Changing a nanobody against a Ruminococcus ribbon-helix-helix antitoxin, one mutant at a time

The residue that stands out in this site is an aspartate. It sits in a loop just ahead of a leucine, a proline and a glutamate, and three separate parts of the starting binder converged on it. The protein is the antitoxin component of a toxin-antitoxin system, a ribbon-helix-helix domain protein from Ruminococcus, and the binder is a nanobody, a single antibody domain that reaches its target mainly through three loops, CDR1, CDR2 and CDR3. No molecule described here was made or assayed; structures and binding effects alike are computer predictions.

Target sequence: MKKFTAYDIEWDVEIDEVYEIFSKMTAHNAAEVLTISEKEYSAMGINEKHELIRDRIHHNRISASDIADLPETVEIPAEFGIVSEKDNMEDVTDWLSDKYGYCINGYKVKEM
Starting nanobody: EVQLVESGGGLVQAGGSLRLSCVASGITRKLKFMAWYRQPPGNERDWVATIKYGGIDYADSVKGRFTVSRDNAKNTLYLQMNSLEPEDTATYYCWDIIKSIWGQGTLVTVSS

Computed backbone of the complex, before any changes:
């Protein structure tokens, strides 16, 4: 039976969700991820921290999907019965979104 | 469940080389925002290297001798250690900065 992969998955991660993930990190870890000293980060108010996060995303120093621990590539389970990249993928998309907890803007499919 | 499992430690003569592996099960993003630390016998953990988006930073004491790499398909982070010195003797840990999770460690002993 042919096997298929969903790849180049574009996750819809709202910026507020990224802020929430950073708010749960220690100041040490957040500063490390954002490439700033812990002292400087801890001195920032919440709006400054949010601006820094947006800056790092804008300059490709972090990505929202990486912060949310989301994959770029997922093997499609055989039970979906996919036999062509052109098949209807609605059920696969719903399964991906349910499994990882985020909406999807799009992805590509290839035979493995 | 997220787990980091280090391997590849052992006994090696000064001047020798060793490659450590860290298998990251349950982490679904690309292996960025990861670090290597080491704990010499009877001492605190020391930072060795950090891999972030677009770059790798090394502690001065290992620069030019140690190289971090990754294989995202195998969900594995590597530490290539060359020109080993007795002072490199330690238990080596990988660490996930975002999830704040440590591996169990792998012992490296460098004999003179």
């Amino acid at each position: 039976m042919k096997k298929f992969t969903a790849y180049d998955i574009e996750w819809d991660v709202e910026i507020d969700e990224v802020y929430e993930i950073f708010s749960k990190m220690t100041a040490h870890n957040a500063a490390e991820v954002l490439t700033i000293s812990e002292k400087e980060y801890s001195a920032m108010g919440i709006n400054e921290k949010h601006e820094l996060i947006r800056d790092r995303i804008h300059h490709n120093r972090i990505s929202a999907s990486d912060i949310a621990d989301l994959p770029e590539t997922v093997e499609i389970p055989a039970e979906f019965g996919i036999v062509s990249e052109k098949d209807n993928m609605e059920d696969v998309t719903d399964w991906l979104s349910d499994k990882y907890g985020y909406c999807i803007n799009g992805y590509k499919v290839k035979e493995m | 469940e997220v787990q980091l499992v280090e391997s590849g430690g052992g006994l090696v003569q000064a001047g020798g080389s060793l490659r450590l592996s860290c298998v990251a099960s349950g982490i679904t993003r690309k292996l960025k925002f990861m670090a290597w630390y080491r704990q010499p016998p009877g001492n605190e953990r020391d930072w060795v290297a950090t891999i972030k988006y677009g770059g790798i930073d090394y502690a001065d004491s290992v620069k030019g001798r140690f190289t971090v790499s990754r294989d995202n398909a195998k969900n594995t982070l590597y530490l290539q250690m060359n020109s080993l010195e007795p002072e490199d003797t330690a238990t080596y840990y990988c660490w996930d900065i975002i999830k704040s999770i440590w591996g169990q460690g792998t012992l490296v002993t460098v004999s003179s």

Residues are numbered sequentially along each chain, so the nanobody numbers do not follow an antibody scheme. The aspartate is D69 of the target. In the starting model, T28 and R29 of CDR1 and K99 of CDR3 all bonded to it. Nearby, the binder's K30 paired with the target's E72, and its K32 with D66. CDR2 lay over another part of the site, where K52 held E32 and Y53 rested against N60 and R61. In CDR3, W95 and I97 covered N29, I98 reached M25 and I67, and S100 hydrogen-bonded to N29. The site is thus rich in acidic groups, with a few greasy patches between them. Each mutant below was built on the incumbent, the best design up to that point.

The first mutant carried T28N, a swap of one small polar side chain for another in CDR1. Computed for T28N: much tighter binding to the target than the starting design. T28 had hydrogen-bonded to D69 through both its backbone and its side chain, and had rested on P71 and Y100. N28 kept the backbone bond and a side-chain bond to the backbone of D69, and its contact surface widened to take in D69 and L70. The gain may come from asparagine's larger polar side chain filling this corner more fully. T28N became the incumbent.

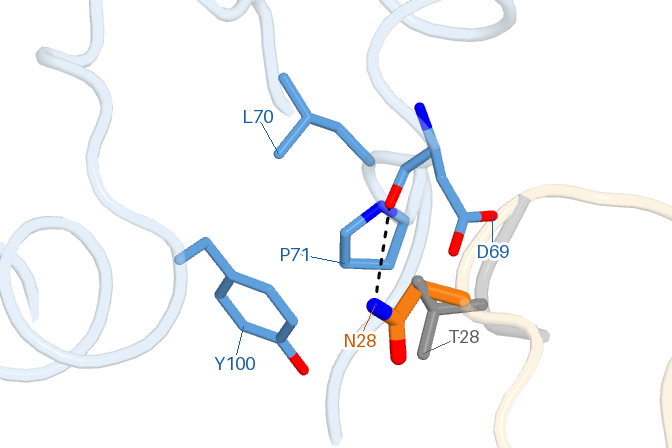
Close-up of T28N, with the old side chain in gray, the new one in orange and the target's D69, L70, P71 and Y100 in blue. In every panel, a dashed line is a polar contact in that particular model; the text follows the consensus of the predictions, so the two can differ.

T50D put an acid at the base of CDR2, facing the helix that carries E32. Relative to the incumbent, T50D was predicted to weaken the association with the target. T50 had hydrogen-bonded to E32, whereas D50 placed a second negative charge close to it. Repulsion between the two acids is the likely reason. K52 also lost its hydrogen bond to T35, and I97 its contact with E32. The incumbent stayed as it was.

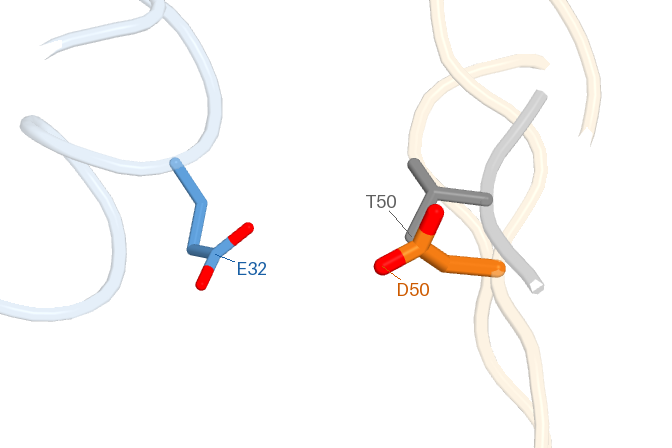
Close-up of T50D beside the target's E32.

The next mutant, S100Q, lengthened a polar side chain in CDR3. Introduced into the binder, S100Q gave a predicted affinity that was essentially conserved. S100 had made a single hydrogen bond, to N29. Q100 kept that bond, added others to T26 and to the backbone of K24, and touched M25. Against this, the backbone of I97 let go of N29, which may have offset the new bonds. The substitution was not carried forward.

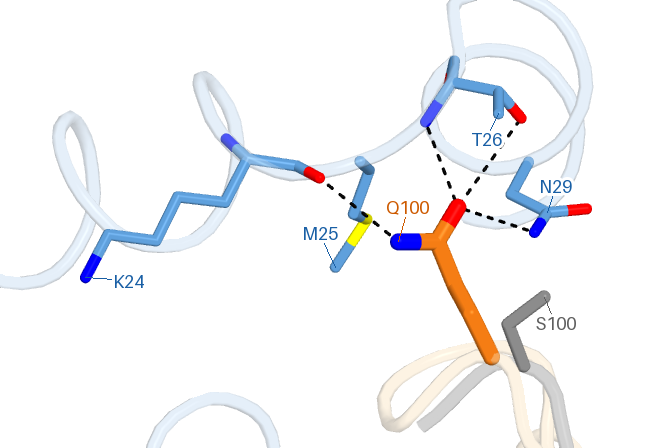
Close-up of S100Q with the target's K24, M25, T26 and N29.

G26M replaced a glycine at the start of CDR1 with a long, greasy side chain. Computed for G26M: far weaker binding to the target. G26 had only grazed D69, so little direct contact was at stake. The mutant's pose was too uncertain to compare contacts, and the cause can only be guessed at: methionine is much bulkier than glycine and may not have fitted so close to D69. The incumbent was retained.

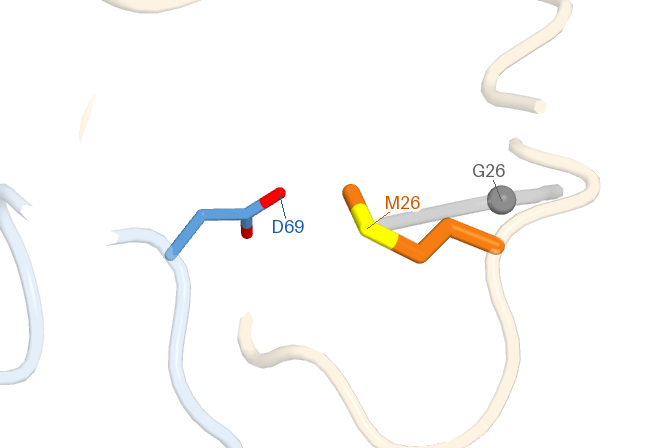
Close-up of G26M near the target's D69.

A triple mutant followed, N28D+F33V+K52N, with two substitutions in CDR1 and one in CDR2. Relative to the incumbent, it was predicted to weaken the association with the target severely. In the incumbent, N28 held D69, F33 lay against V33 and I62, and K52 formed a salt bridge with E32 and a hydrogen bond to T35. The model gave no dependable placement for the mutant, so the fate of these contacts is unknown. An acid facing D69 and the loss of a positive charge opposite E32 would both be expected to hurt, but the three effects cannot be separated. None was kept.

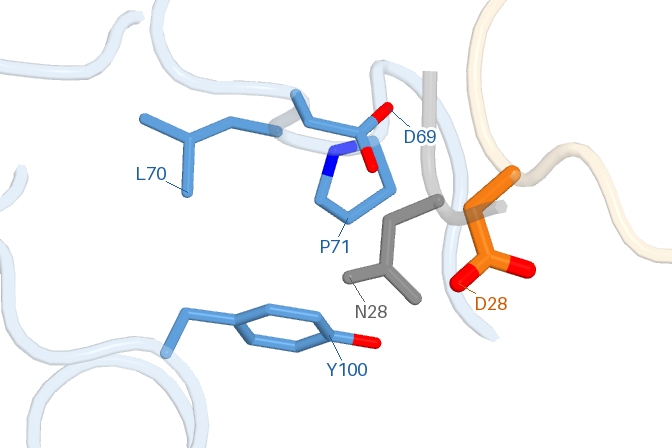
Close-up of N28D with the target's D69, L70, P71 and Y100.

Another triple, K32Y+I98V+K99N, removed two lysines and trimmed an isoleucine. Introduced into the binder, it gave a predicted affinity that was badly compromised. K32 had paired with D66 and E72, K99 with D69, and I98 had sat against M25 and I67. In the mutant, Y32 and N99 had no lasting contact with the target, and V98 met the target's K99 instead, because the binder had settled in a different pose. Losing two positive charges from an acidic site is a plausible cause, though the combination does not show which substitution mattered. The incumbent was unchanged.

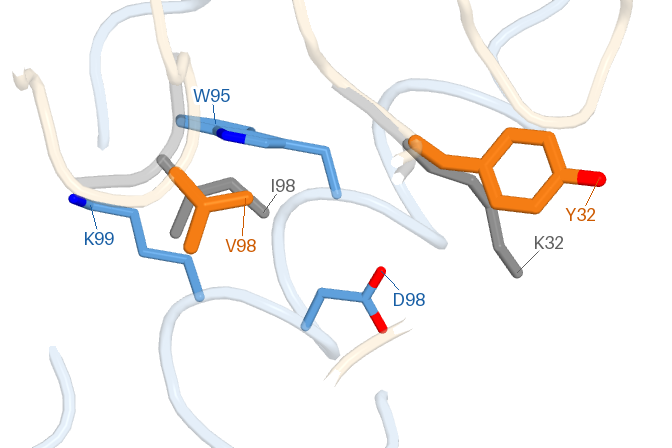
Close-up of I98V and K32Y, the old binder laid onto the new pose, with the target's W95, D98 and K99.

R29K exchanged one positively charged CDR1 side chain for another. Computed for R29K: far weaker binding to the target. R29 had lain against D66 and D69, formed a salt bridge with D69 and hydrogen-bonded to it through its backbone. Lysine keeps the charge, yet the model could not place the mutant reliably, so the contacts do not explain the result. It does suggest that a positive charge alone is not enough here. R29 stayed.

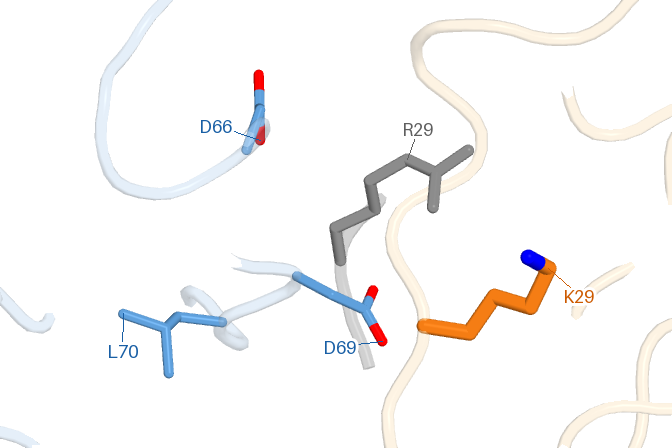
Close-up of R29K, the mutant laid onto the earlier design's pose, with the target's D66, D69 and L70.

At the same position, R29L introduced a greasy side chain with no charge. Relative to the incumbent, R29L was predicted to weaken the association with the target greatly. L29 kept none of arginine's contacts with D66 and D69, and the neighboring N28 lost its backbone bond to D69 and its contact with L70. Leucine cannot form a salt bridge with an aspartate, which probably accounts for at least part of the loss. Arginine again remained in place.

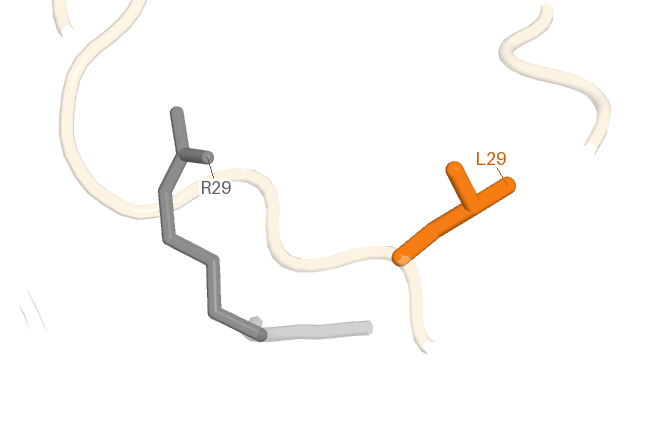
Close-up of R29L, the old binder laid onto the new pose, with no target residue near enough to be drawn.

K30Y swapped a lysine in CDR1 for an aromatic residue. Introduced into the binder, K30Y gave a predicted affinity that was compromised. K30 had rested on E72 and formed a salt bridge with it. Y30 still lay against E72 and gained a hydrogen bond to T73, but tyrosine carries no positive charge to pair with the glutamate. The new bond apparently did not make up for the lost one. K30 was kept.

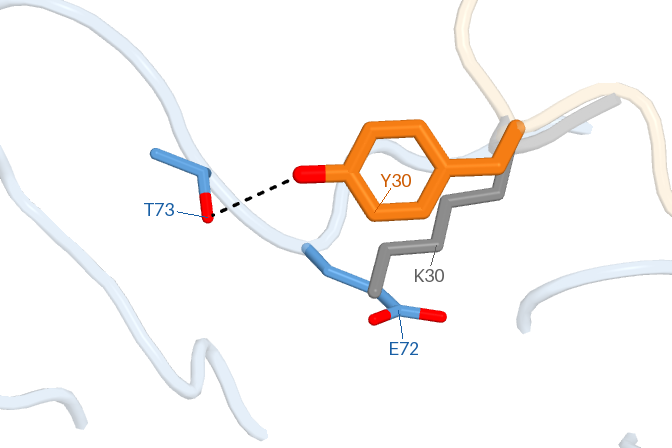
Close-up of K30Y with the target's E72 and T73.

I97Y+K99R+S100Q changed three CDR3 residues together. Computed for the triple: tighter binding to the target than the incumbent. Y97 covered N29, E32 and V33 just as I97 had, but without the backbone bond to N29. R99 kept the salt bridge with D69. Q100 again bonded to N29, T26 and the backbone of K24, and I98 shifted from M25 toward V33. S100Q alone had made little difference, so the gain probably depends on I97Y, K99R or the combination, and the contacts do not say which. All three were carried forward.

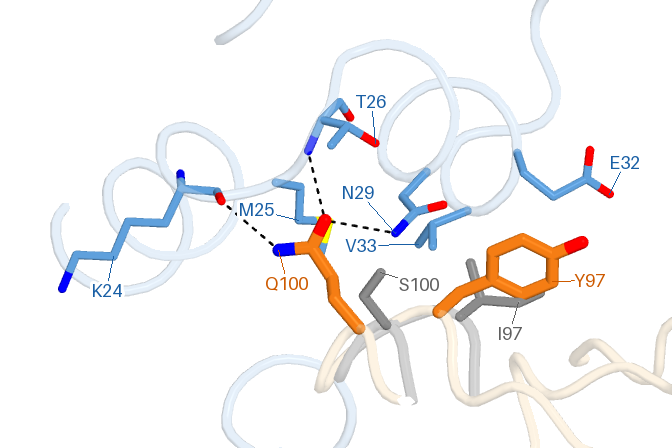
Close-up of I97Y and S100Q with the target's K24, M25, T26, N29, E32 and V33.

G54D placed an acid in CDR2, at a position that had made no lasting contact. Relative to the incumbent, G54D was not predicted to alter the association with the target appreciably. D54 did form a salt bridge with R61, as opposite charges should, and K52 came to rest on E32. That these contacts brought no clear benefit is not explained by the model; a salt bridge at the edge of an interface may simply add little. The incumbent stood.

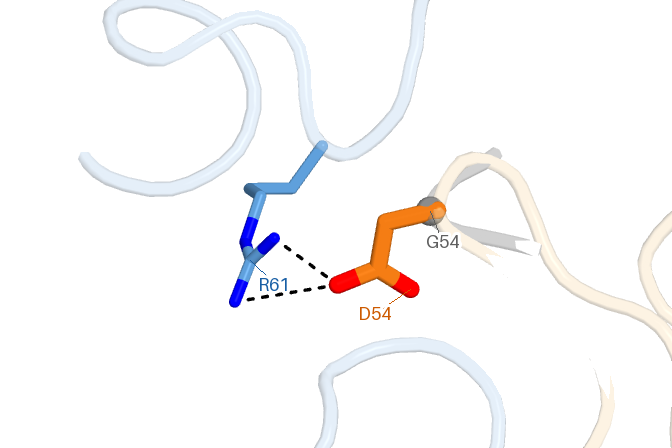
Close-up of G54D with the target's R61.

R29Y+K52T+W95F touched all three loops. Introduced into the binder, the triple gave a predicted affinity that was severely compromised. Y29 no longer held D66 or D69, T52 lost the salt bridge with E32, and F95 merely grazed N29, which W95 had covered. N28 also let go of D69. T50 gained a hydrogen bond to E32, but D57 moved its negative charge close to the same glutamate. Losing two positively charged side chains probably contributed, though no single substitution can be blamed. None was retained.

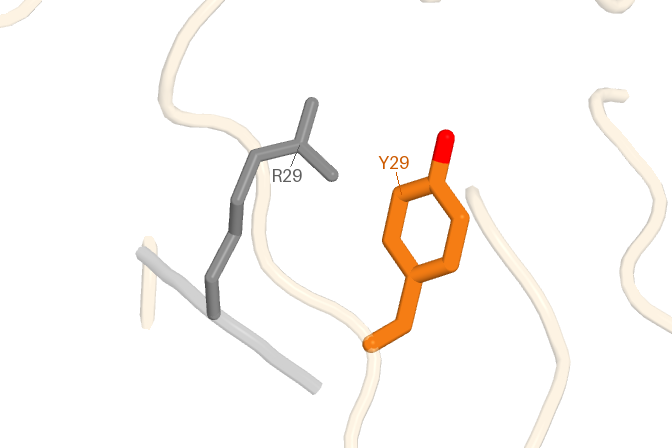
Close-up of R29Y, the old binder laid onto the new pose, with no target residue near enough to be drawn.

D57T removed a negative charge from CDR2. Computed for D57T: essentially unaltered binding to the target. Neither D57 nor T57 made any lasting contact, and a position that does not touch the target would be expected to matter little. D57 stayed in the incumbent.

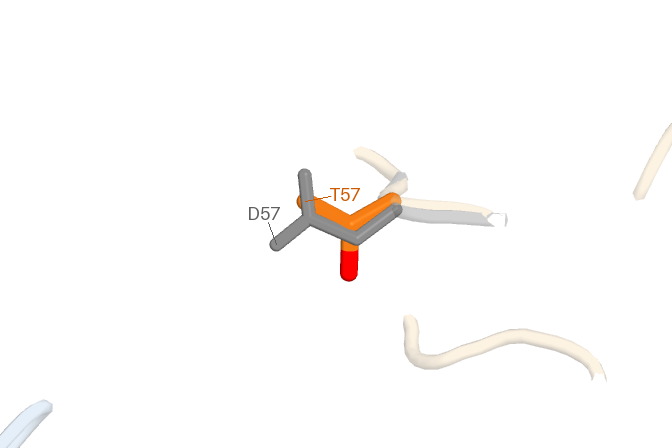
Close-up of D57T, with no target residue near enough to be drawn.

W95N replaced a large aromatic residue in CDR3 with a small polar one. Relative to the incumbent, W95N was predicted to weaken the association with the target greatly. W95 had lain against N29; N95 scarcely reached it. Elsewhere, K30 lost E72 while K32 picked it up, K52 gave up its bond to the backbone of E32, and D57 drew near that acid. The likeliest cause is the lost bulk of the tryptophan, whose removal seems to have unsettled its surroundings. W95 was kept.

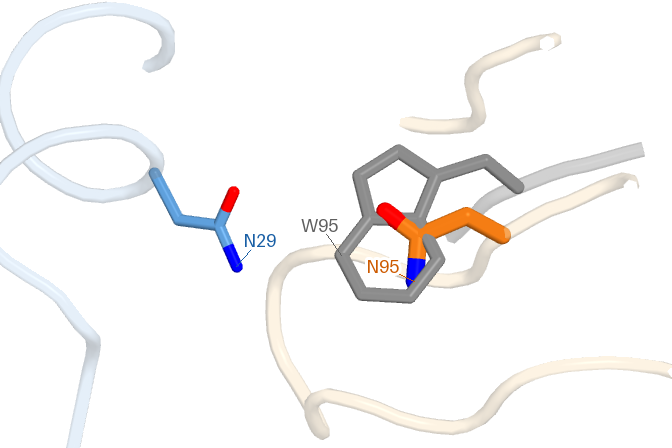
Close-up of W95N with the target's N29.

R29H put a smaller ring, usually neutral or only partly charged, at the arginine position. Introduced into the binder, R29H gave a predicted affinity that was badly compromised. H29 still touched D66 and kept the backbone bond to D69, but the salt bridge was gone. N28 lost Y100, and Q100 its bond to N29. With so much else at position 29 preserved, the missing salt bridge is the likely reason. The incumbent kept R29.

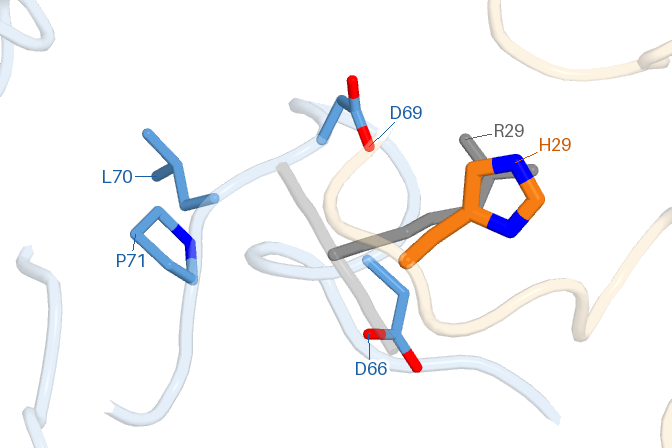
Close-up of R29H with the target's D66, D69, L70 and P71.

K32S cut a long, charged CDR1 side chain down to a small polar one. Computed for K32S: tighter binding to the target than the incumbent. K32 had formed a salt bridge with D66, while S32 had no lasting contact at all. The compensation came from CDR2, where Y53 moved off N60, settled on I62 and hydrogen-bonded to S63 and its backbone. A smaller residue at position 32 may have left room for that shift. K32S joined the incumbent.

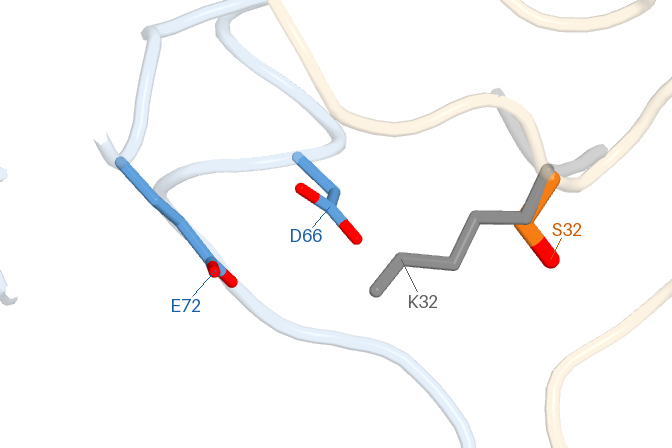
Close-up of K32S with the target's D66 and E72.

This mutant was the overall best, predicted to bind far more tightly than the starting design. It differs from that design by T28N, K32S, I97Y, K99R and S100Q, and its modelled interface is a confident one.

Final nanobody: EVQLVESGGGLVQAGGSLRLSCVASGINRKLSFMAWYRQPPGNERDWVATIKYGGIDYADSVKGRFTVSRDNAKNTLYLQMNSLEPEDTATYYCWDYIRQIWGQGTLVTVSS

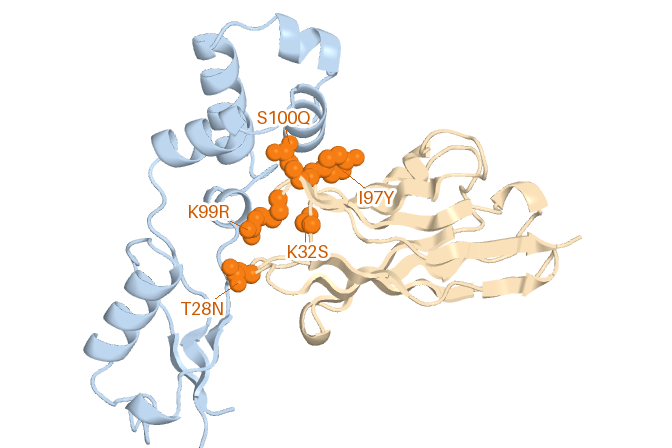
The whole final complex, with the target in pale blue, the binder in pale orange and the side chains that differ from the start as orange spheres.

What the predictions favor for this target is a binder built around D69. Position 29 should be arginine: lysine, leucine and histidine each cost a great deal, and so did the triple containing tyrosine, so neither charge alone nor a backbone bond alone seems to suffice. Beside it, position 28 favors asparagine over threonine; aspartate there was tried only within a failed triple. Position 99 suits a positive side chain facing D69, with arginine present in the best design, although its own contribution was never isolated.

Around that center, position 30 favors lysine opposite E72, and position 95 needs tryptophan's bulk against N29. At position 52, lysine facing E32 and T35 looks valuable, but its replacements were tested only in company, as was the loss of F33 from its greasy contact with V33 and I62. At position 97, tyrosine over N29, E32 and V33 is promising on the same terms, while glutamine at 100 was neutral alone. Position 32 is the exception to the rule of matching acids with positive charges: small serine was favored over lysine, apparently because Y53 could then reach S63.

The main things to avoid are an acid near E32, as at position 50, and a bulky residue in place of G26. Positions 54 and 57 seem tolerant, and a new salt bridge at 54 brought no clear gain. A new contact is therefore worth having only if the contacts around D69, E72 and N29 survive it.